# Nanobody mutations against a polymerase nucleotidyl transferase domain-containing protein

Target, from Bacteria candidate phyla: MVRNCTEDREMDNTKNIDKSVLAKAKKYRKLLEENGVKISAFYLFGSQAQGTAKPGSDIDIGVVSSDFTKDRITEAVKLDLLGDKIDSAIEPHPFSPEEFKDKYYLLAQEVSKTGIKV

Starting nanobody, numbered sequentially like the target: QVQLQESGGGLVQAGSSLRLACAATGSIEGIFRMGWYRQAPGKQRGMVAIIYINGLIYYADSVKGRFTISRDNAKNTVYLQMNSLKPEDTATYYCHAKLFYIDGGSFSFRNYWGQGTQVTVSS

Structure prediction before any mutation:
């Protein structure tokens, strides 16, 4: 019995994820956009995306935006504050587009390779 | 390793004040933010007050004007002065710290939580 392609697609990113976590990630993306963040890519990654999350695990979110090329602290604060309005477990990780393409930035490589686009 | 120790909770009557303290101890390289969250039975844990590395302070709407967060940088300690307490302020209050370090130009965050301290406000 060969199910690799079909099961990979069904076990693809959304099937192994807590539905409430995915809903929170989508709500968070919408809130960021409503608050002026120009998102070029948005990922759920880490234990939630890998299906290894335990109760109390963070919701790791990678946010790629051209807005993150100037005042990194101010933008990180904005992402963090808005995340708390959804769920205190949300852990945002900001990337500029340039950083996200950097092959020597290990976290960016992890997010791009293992994250679930939302 | 970092530990957060809360103190100052208790049972008080409506209209009273309490002051919570949270001291962070251990191997601390940098604190991105510290603050207080609370959780009442059947509710999600929600932000109460936070202070960021750049000095910005945010409060939940329900506590603005009644609660004041402050920080003693030398002691890695935050305080929450809670005035004009109401029964709806009853919750377990958790101290939270988000620490960061820079390794080769990359940010890394670690979150720490206290064990929580009970605040009960009777009418």
């Amino acid at each position: 019995m060969v199910r690799n392609c079909t099961e990979d697609r069904e076990m693809d990113n959304t099937k192994n994820i807590d539905k409430s976590v995915l809903a929170k990630a989508k709500k968070y993306r919408k809130l960021l956009e409503e608050n002026g963040v120009k998102i070029s890519a948005f990922y759920l990654f880490g234990s939630q995306a890998q299906g290894t999350a335990k109760p109390g695990s963070d919701i790791d979110i990678g946010v790629v935006s051209s807005d993150f090329t100037k005042d990194r602290i101010t933008e990180a604060v904005k992402l963090d504050l808005l995340g708390d309005k959804i769920d205190s477990a949300i852990e945002p990780h900001p990337f500029s587009p340039e950083e996200f393409k950097d092959k020597y930035y290990l976290l960016a490589q992890e997010v791009s390779k293992t994250g679930i686009k939302v | 390793q970092v530990q957060l120790q809360e103190s100052g909770g208790g049972l008080v009557q409506a209209g009273s004040s309490l002051r919570l303290a949270c001291a962070a101890t251990g191997s601390i390289e940098g604190i991105f933010r510290m603050g207080w969250y609370r959780q009442a039975p059947g509710k999600q844990r929600g932000m109460v007050a936070i202070i960021y590395i750049n000095g910005l302070i945010y409060y939940a709407d329900s506590v603005k004007g009644r609660f004041t967060i402050s920080r003693d940088n030398a002691k890695n300690t935050v305080y929450l002065q809670m005035n004009s307490l109401k029964p709806e302020d009853t919750a377990t209050y958790y101290c939270h710290a988000k620490l960061f370090y820079i390794d080769g130009g990359s940010f890394s965050f670690r979150n720490y939580w206290g064990q929580g301290t009970q605040v009960t406000v009777s009418s």

All structures and binding effects described here were predicted by computation, not measured.

## Arg33His, Tyr58Met and Lys98Gln

This mutant was predicted to bind far worse than the starting nanobody, and no reliable complex emerged. Arg33 in CDR1 had formed salt bridges with target Asp80 and Asp84, and Lys98 in CDR3 with Asp80 and Glu91, while Tyr58 in CDR2 lay against Leu81. Removing positive charge from this acidic surface was probably costly.

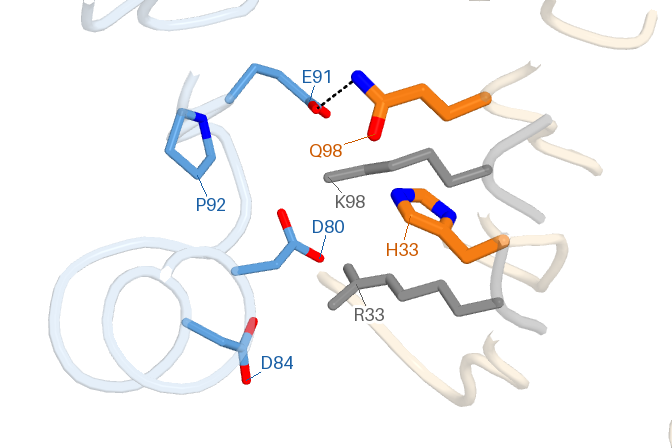
Lys98Gln and Arg33His near target Asp80, Asp84 and Glu91, with old side chains gray, new ones orange and target residues blue. Only one of the repeated predictions is pictured each time, with dashes for its possible hydrogen bonds; the text goes by what most predictions agree on, which may be fewer bonds.

## Phe32Gly, Tyr52Phe and Asn111Ile

The calculation disfavored these mutations. Glycine gave up most of Phe32's packing against target Ala76, Val77 and Asp80. Phe52 and Ile111 lacked the polar groups that had hydrogen-bonded to target Asp80 and Glu91, respectively, and the nanobody shifted.

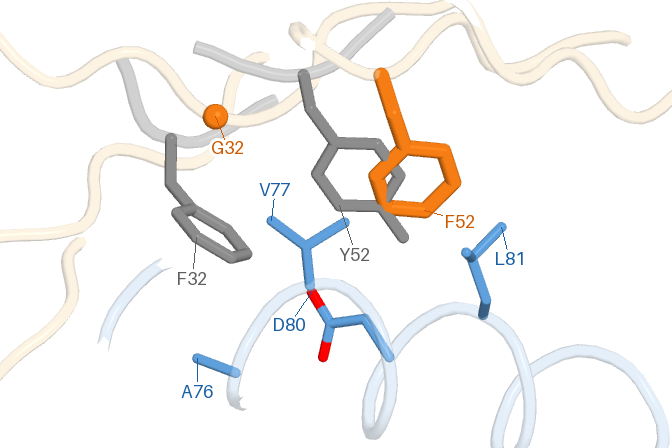
Tyr52Phe and Phe32Gly beside target Ala76, Val77, Asp80 and Leu81.

## Tyr52Gln and Asn54Trp

The predicted effect was strongly negative. In CDR2, Tyr52 had covered target Val77 and hydrogen-bonded to Asp80, while Asn54 touched Ile73. Losing the ring or adding a bulky tryptophan could have been responsible, but the mutant's placement was too uncertain to tell.

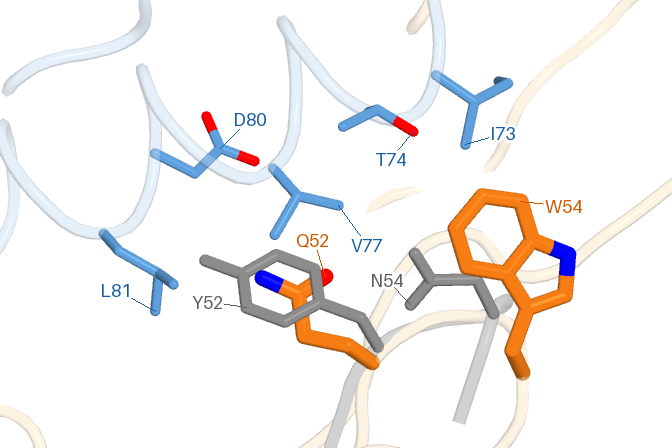
Tyr52Gln and Asn54Trp near target Ile73, Val77 and Asp80.

## Tyr52Asn and Leu56Thr

This pair was expected to reduce affinity sharply, and again gave no dependable structure. Leu56 had only grazed target Val77, so shortening Tyr52 was the likelier cause.

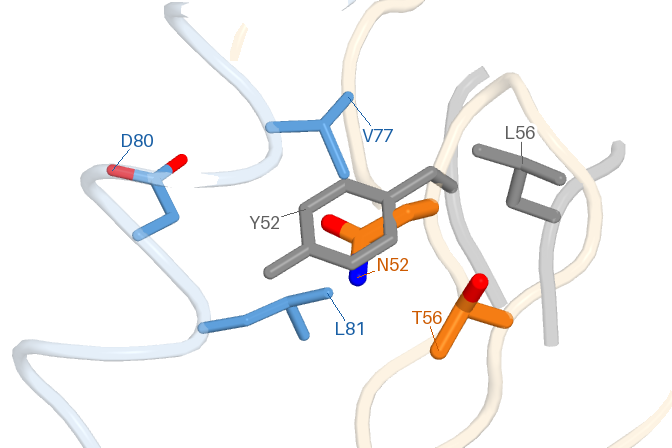
Tyr52Asn and Leu56Thr near target Val77, Asp80 and Leu81.

## Phe32Tyr and Ser106Ala

The mutant was predicted to bind worse. Phe32 had rested on the target helix at Ala76, Val77 and Asp80, and Ser106 in CDR3 against target Tyr105. An added hydroxyl might have fitted poorly against the helix, though no trustworthy pose was available to show this.

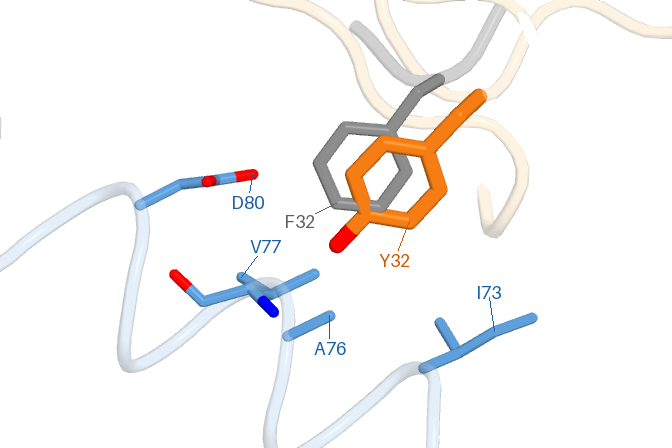
Phe32Tyr beside target Ile73, Ala76, Val77 and Asp80.

## Arg33Asn, Leu56Tyr and Tyr58Phe

These mutations were predicted to be deleterious. Asn33 hydrogen-bonded to target Asp80 but could not replace arginine's salt bridges to Asp80 and Asp84. Contacts at binder positions 56 and 58 changed little, pointing to the lost charge.

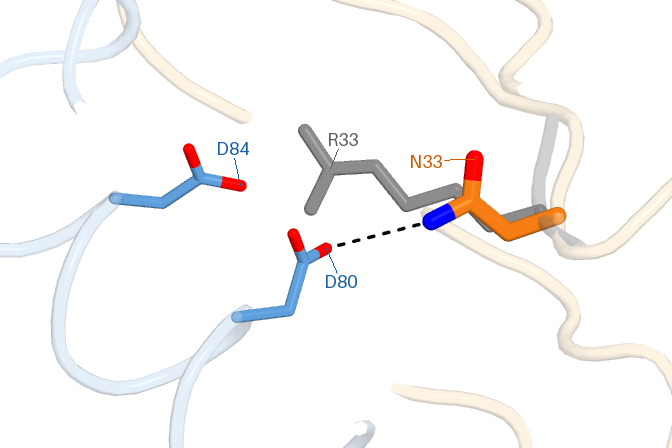
Arg33Asn facing target Asp80 and Asp84.

## Gly30Arg and Phe109Tyr

The pair was expected to enhance affinity, and the mutant became the parent sequence. In CDR3, Phe109 had only brushed target Glu91 and Pro92, whereas Tyr109 settled against Glu91. Nearby, binder Phe100 gained contact with target Ile73, and Phe107 with Arg72. Position 30 in CDR1 made no lasting contact before or after, so a better-seated CDR3 was a plausible explanation, although neither mutation was tested alone.

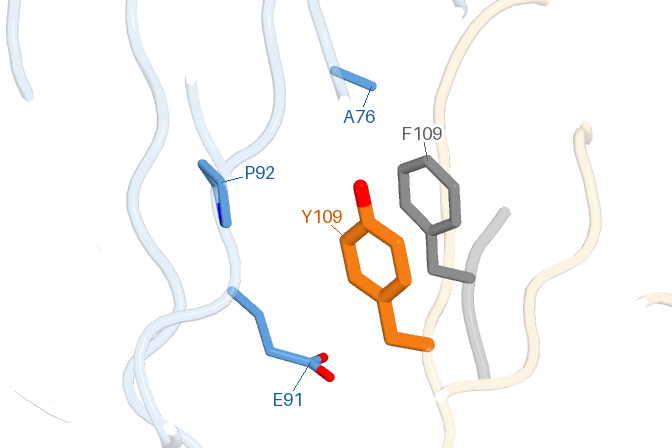
Phe109Tyr near target Ala76, Glu91 and Pro92.

## Lys98Arg and Gly105Asn

This mutant was predicted to be neutral, so the parent sequence stayed. Lys98 in this parent paired only with target Asp80. Arginine's broader charged group also reached Glu91 and the backbone of Ser88 and Ile90, while binder Asn105 remained peripheral. The added contacts brought no net predicted gain.

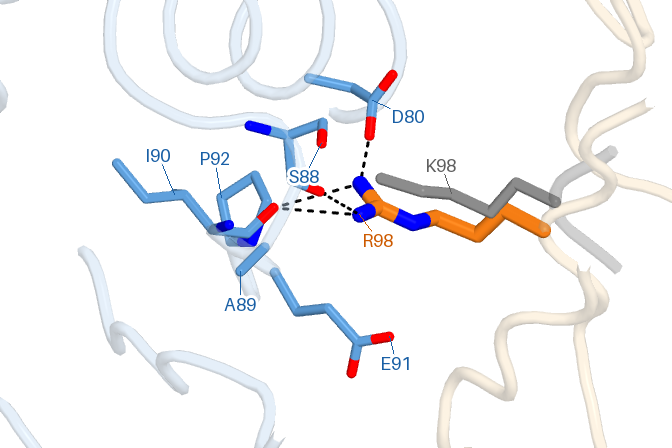
Lys98Arg among target Asp80, Ser88, Ile90 and Glu91.

## Tyr52Val and Ser106Ala

The predicted effect was negative. Tyr52 had spanned target Val77, Asp80 and Leu81, hydrogen-bonding to Asp80 and the Leu81 backbone. The short, nonpolar valine reached only Val77. Ala106 kept serine's contacts with target Tyr105 and Leu107, which implicated position 52.

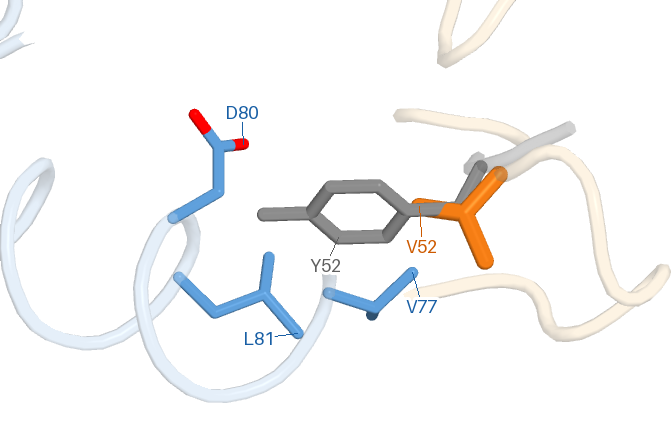
Tyr52Val beside target Val77, Asp80 and Leu81.

## Tyr58Asn, Lys98Arg and Ser106Tyr

The calculation favored this mutant, which became the new parent sequence. Asn58 stayed against target Leu81 and added a hydrogen bond to Asp84, and Arg98 bridged Asp80 and Glu91. The larger Tyr106 reached target Glu99, Asp102 and Tyr105, hydrogen-bonding to Asp102.

The nanobody also shifted, losing framework Tyr37's hydrogen bond to target Asp84 and Phe32's contact with Asp80. No single mutation could be credited with the gain.

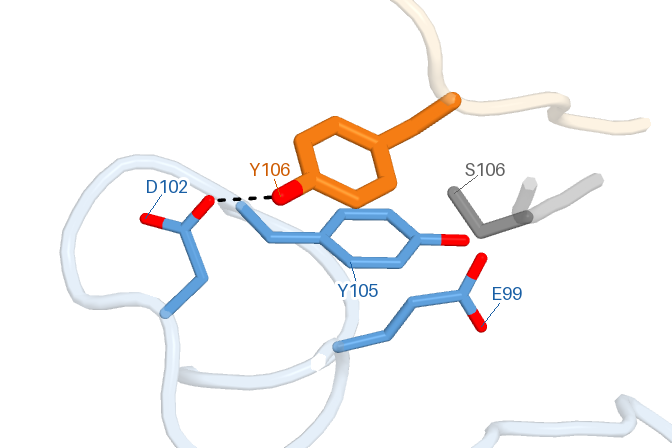
Ser106Tyr near target Glu99, Asp102 and Tyr105, with the old binder overlaid on the new pose.

## Gly105Asn and Asn111His

These mutations were expected to reduce affinity. Binder position 105 stayed clear of the target with either residue. His111 traded asparagine's hydrogen bond to target Glu91 for one to Asp58, possibly a poorer arrangement for the end of CDR3.

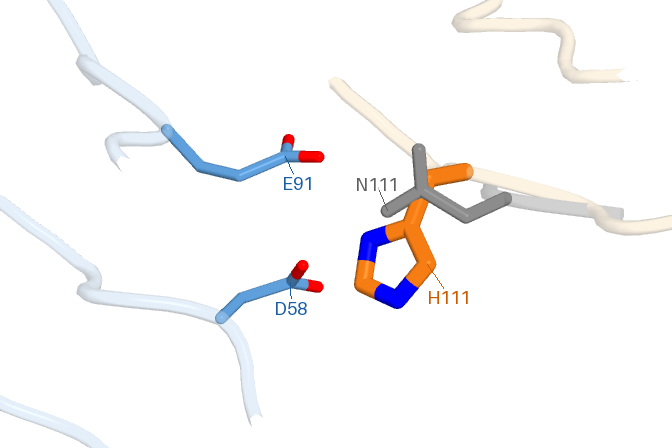
Asn111His near target Asp58 and Glu91.

## Phe100Ile and Asn111His

This mutant was predicted to bind worse than the parent sequence. Ile100 lost most of phenylalanine's contact with target Ile73, which binder Phe107 now touched. His111 kept the hydrogen bond to target Glu91 this time, so losing that bond could not be a general explanation for the histidine mutants.

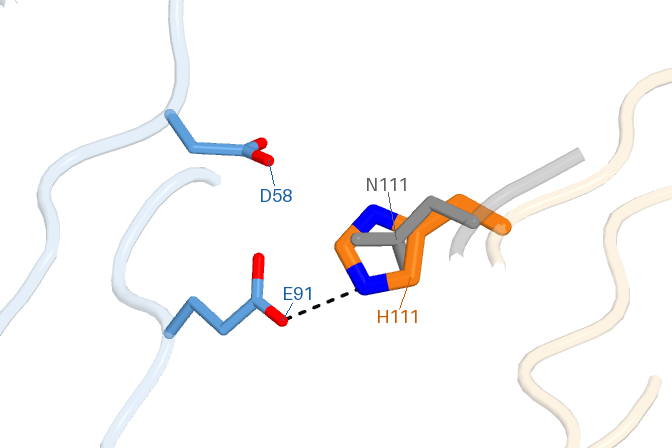
Asn111His beside target Asp58 and Glu91.

## Ile53Phe, Phe107Leu and Tyr109Arg

The combination was predicted to be deleterious. Phe53 extended from target Ile73 to Val77, but Leu107 left Arg72 for Ile73 and lost a backbone hydrogen bond to target Tyr105. Arg109 stayed against target His93 and bonded to the Pro92 backbone, yet gave up tyrosine's packing on Glu91. Binder Tyr52 also lost its bond to Asp80. The CDR3 rings may have suited this surface better than their replacements.

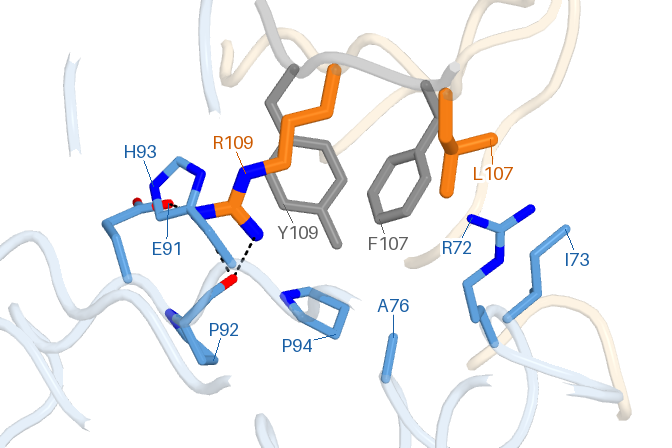
Tyr109Arg and Phe107Leu near target Arg72, Ile73, Glu91, Pro92 and His93.

## Tyr106Ser and Asn111His

This pair was disfavored by the calculation. Ser106 retained contact with target Tyr105 but no longer reached Glu99 or Asp102, while His111 still bonded to Glu91. Every mutant containing His111 had fared worse, suggesting that the bulkier ring was a liability, though the contacts did not show why.

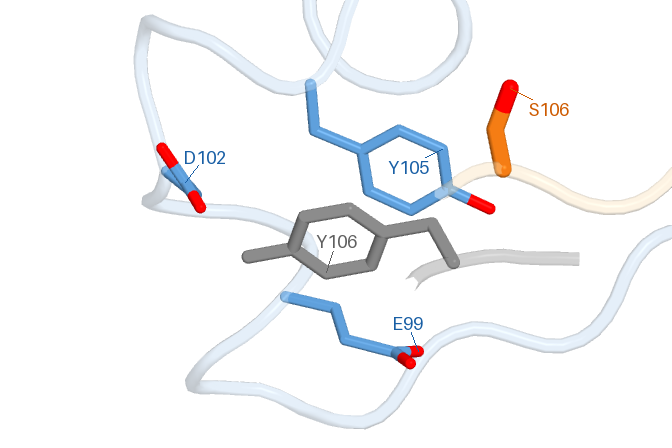
Tyr106Ser near target Glu99, Asp102 and Tyr105.

## Phe100Ile and Tyr106Ser

Together, these mutations were predicted to be strongly beneficial, and the mutant became the parent sequence. Both side chains lost contacts: Ile100 only skimmed target Ile73, and Ser106 only skimmed Tyr105. Binder Asn58 and Phe107 also lost hydrogen bonds, to Asp84 and Tyr105 respectively.

The gains lay elsewhere. Binder Arg30 met target Ile73, Phe32 returned to Asp80, and Tyr37 recovered its bond to Asp84. Smaller CDR3 side chains may have let the nanobody settle better against the helix. Each mutation had been disfavored alongside Asn111His, which added to the suspicion on histidine, although the pair might also have depended on each other.

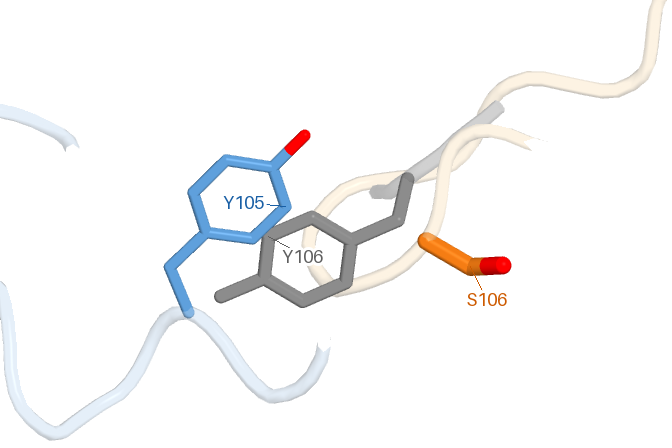
Tyr106Ser beside target Tyr105, with the old binder overlaid on the new pose.

## Arg33Ser, Ile102Leu and Phe107Val

This mutant was predicted to bind much worse. Ser33 lost the salt bridges to target Asp80 and Asp84, and Leu102 did not keep isoleucine's contact with Ile73. Phe107 had nestled among target Arg72, Ala76, His93 and Pro94, whereas the small Val107 made only a backbone hydrogen bond to Tyr105. The nanobody shifted, probably because both charge pairing and nonpolar packing had been removed.

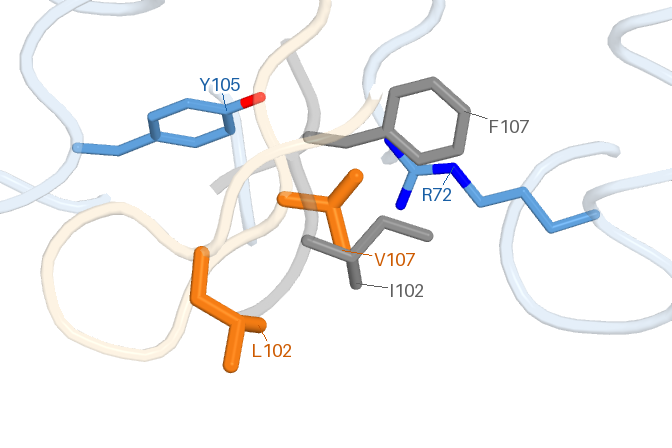
Phe107Val and Ile102Leu with target Arg72 and Tyr105, the old binder overlaid on the new pose.

## Tyr52Leu and Tyr109Asn

The predicted effect was large and negative. Leu52 touched only target Leu81, without tyrosine's hydrogen bonds. Asn109 bonded to target Glu91 but gave up the ring's packing along Glu91, Pro92 and His93 and its bond to the Pro92 backbone. Binder Tyr37 and Arg98 lost hydrogen bonds too. Neither a purely nonpolar nor a small polar side chain appeared to replace a tyrosine that served both roles.

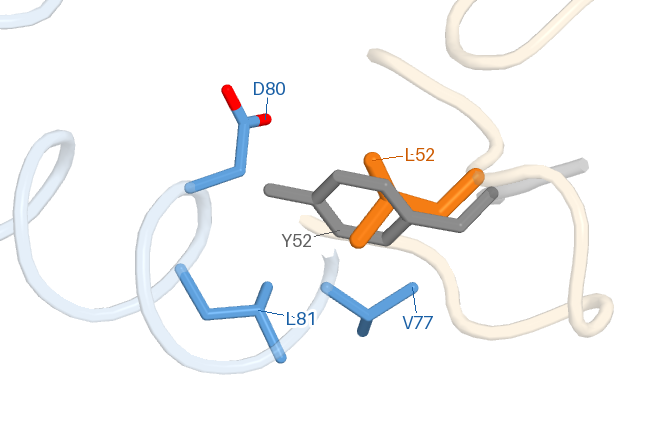
Tyr52Leu beside target Val77, Asp80 and Leu81.

## What this target wants from a binder

The best design was the Phe100Ile and Tyr106Ser mutant, predicted to bind far better than the start. It carried Gly30Arg, Tyr58Asn, Lys98Arg, Phe100Ile and Phe109Tyr, with position 106 back to serine.

Final sequence: QVQLQESGGGLVQAGSSLRLACAATGSIERIFRMGWYRQAPGKQRGMVAIIYINGLINYADSVKGRFTISRDNAKNTVYLQMNSLKPEDTATYYCHARLIYIDGGSFSYRNYWGQGTQVTVSS

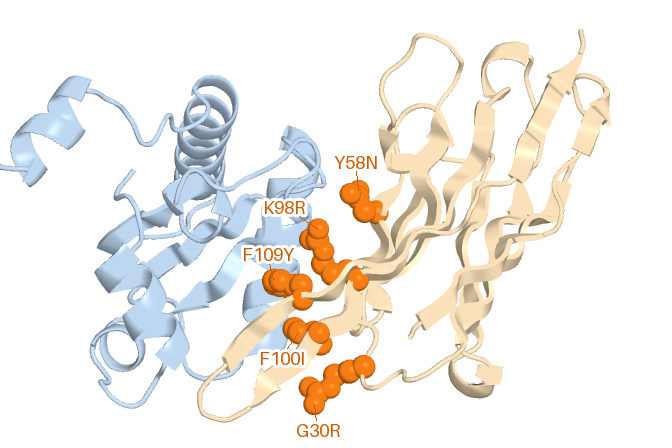
The final complex, with the target pale blue, the binder pale orange and side chains that differ from the start as orange spheres.

The predictions favored positive charge facing the target's acidic residues: Arg33 for Asp80 and Asp84, and arginine or lysine at 98 for Asp80 and Glu91. Binder Tyr37 and Asn111 supported these with hydrogen bonds to Asp84 and to Asp58 and Glu91, respectively.

They also favored aromatic rings. Binder Phe32 and Tyr52 covered the helix around target Val77 and Asp80, Phe107 lay between that helix and the His93–Pro94 strand, and Tyr109 ran along the strand. Both tyrosines added hydrogen bonds, while binder Arg30 and Ile102 covered target Ile73.

Although mutations were always tested in combination, the calculations argued against neutralizing position 33, replacing Phe32, Tyr52 or Phe107, removing the ring at 109, and putting histidine at 111. At 100 and 106, they preferred isoleucine with serine to a pair of aromatics, even though those smaller side chains touched the target less.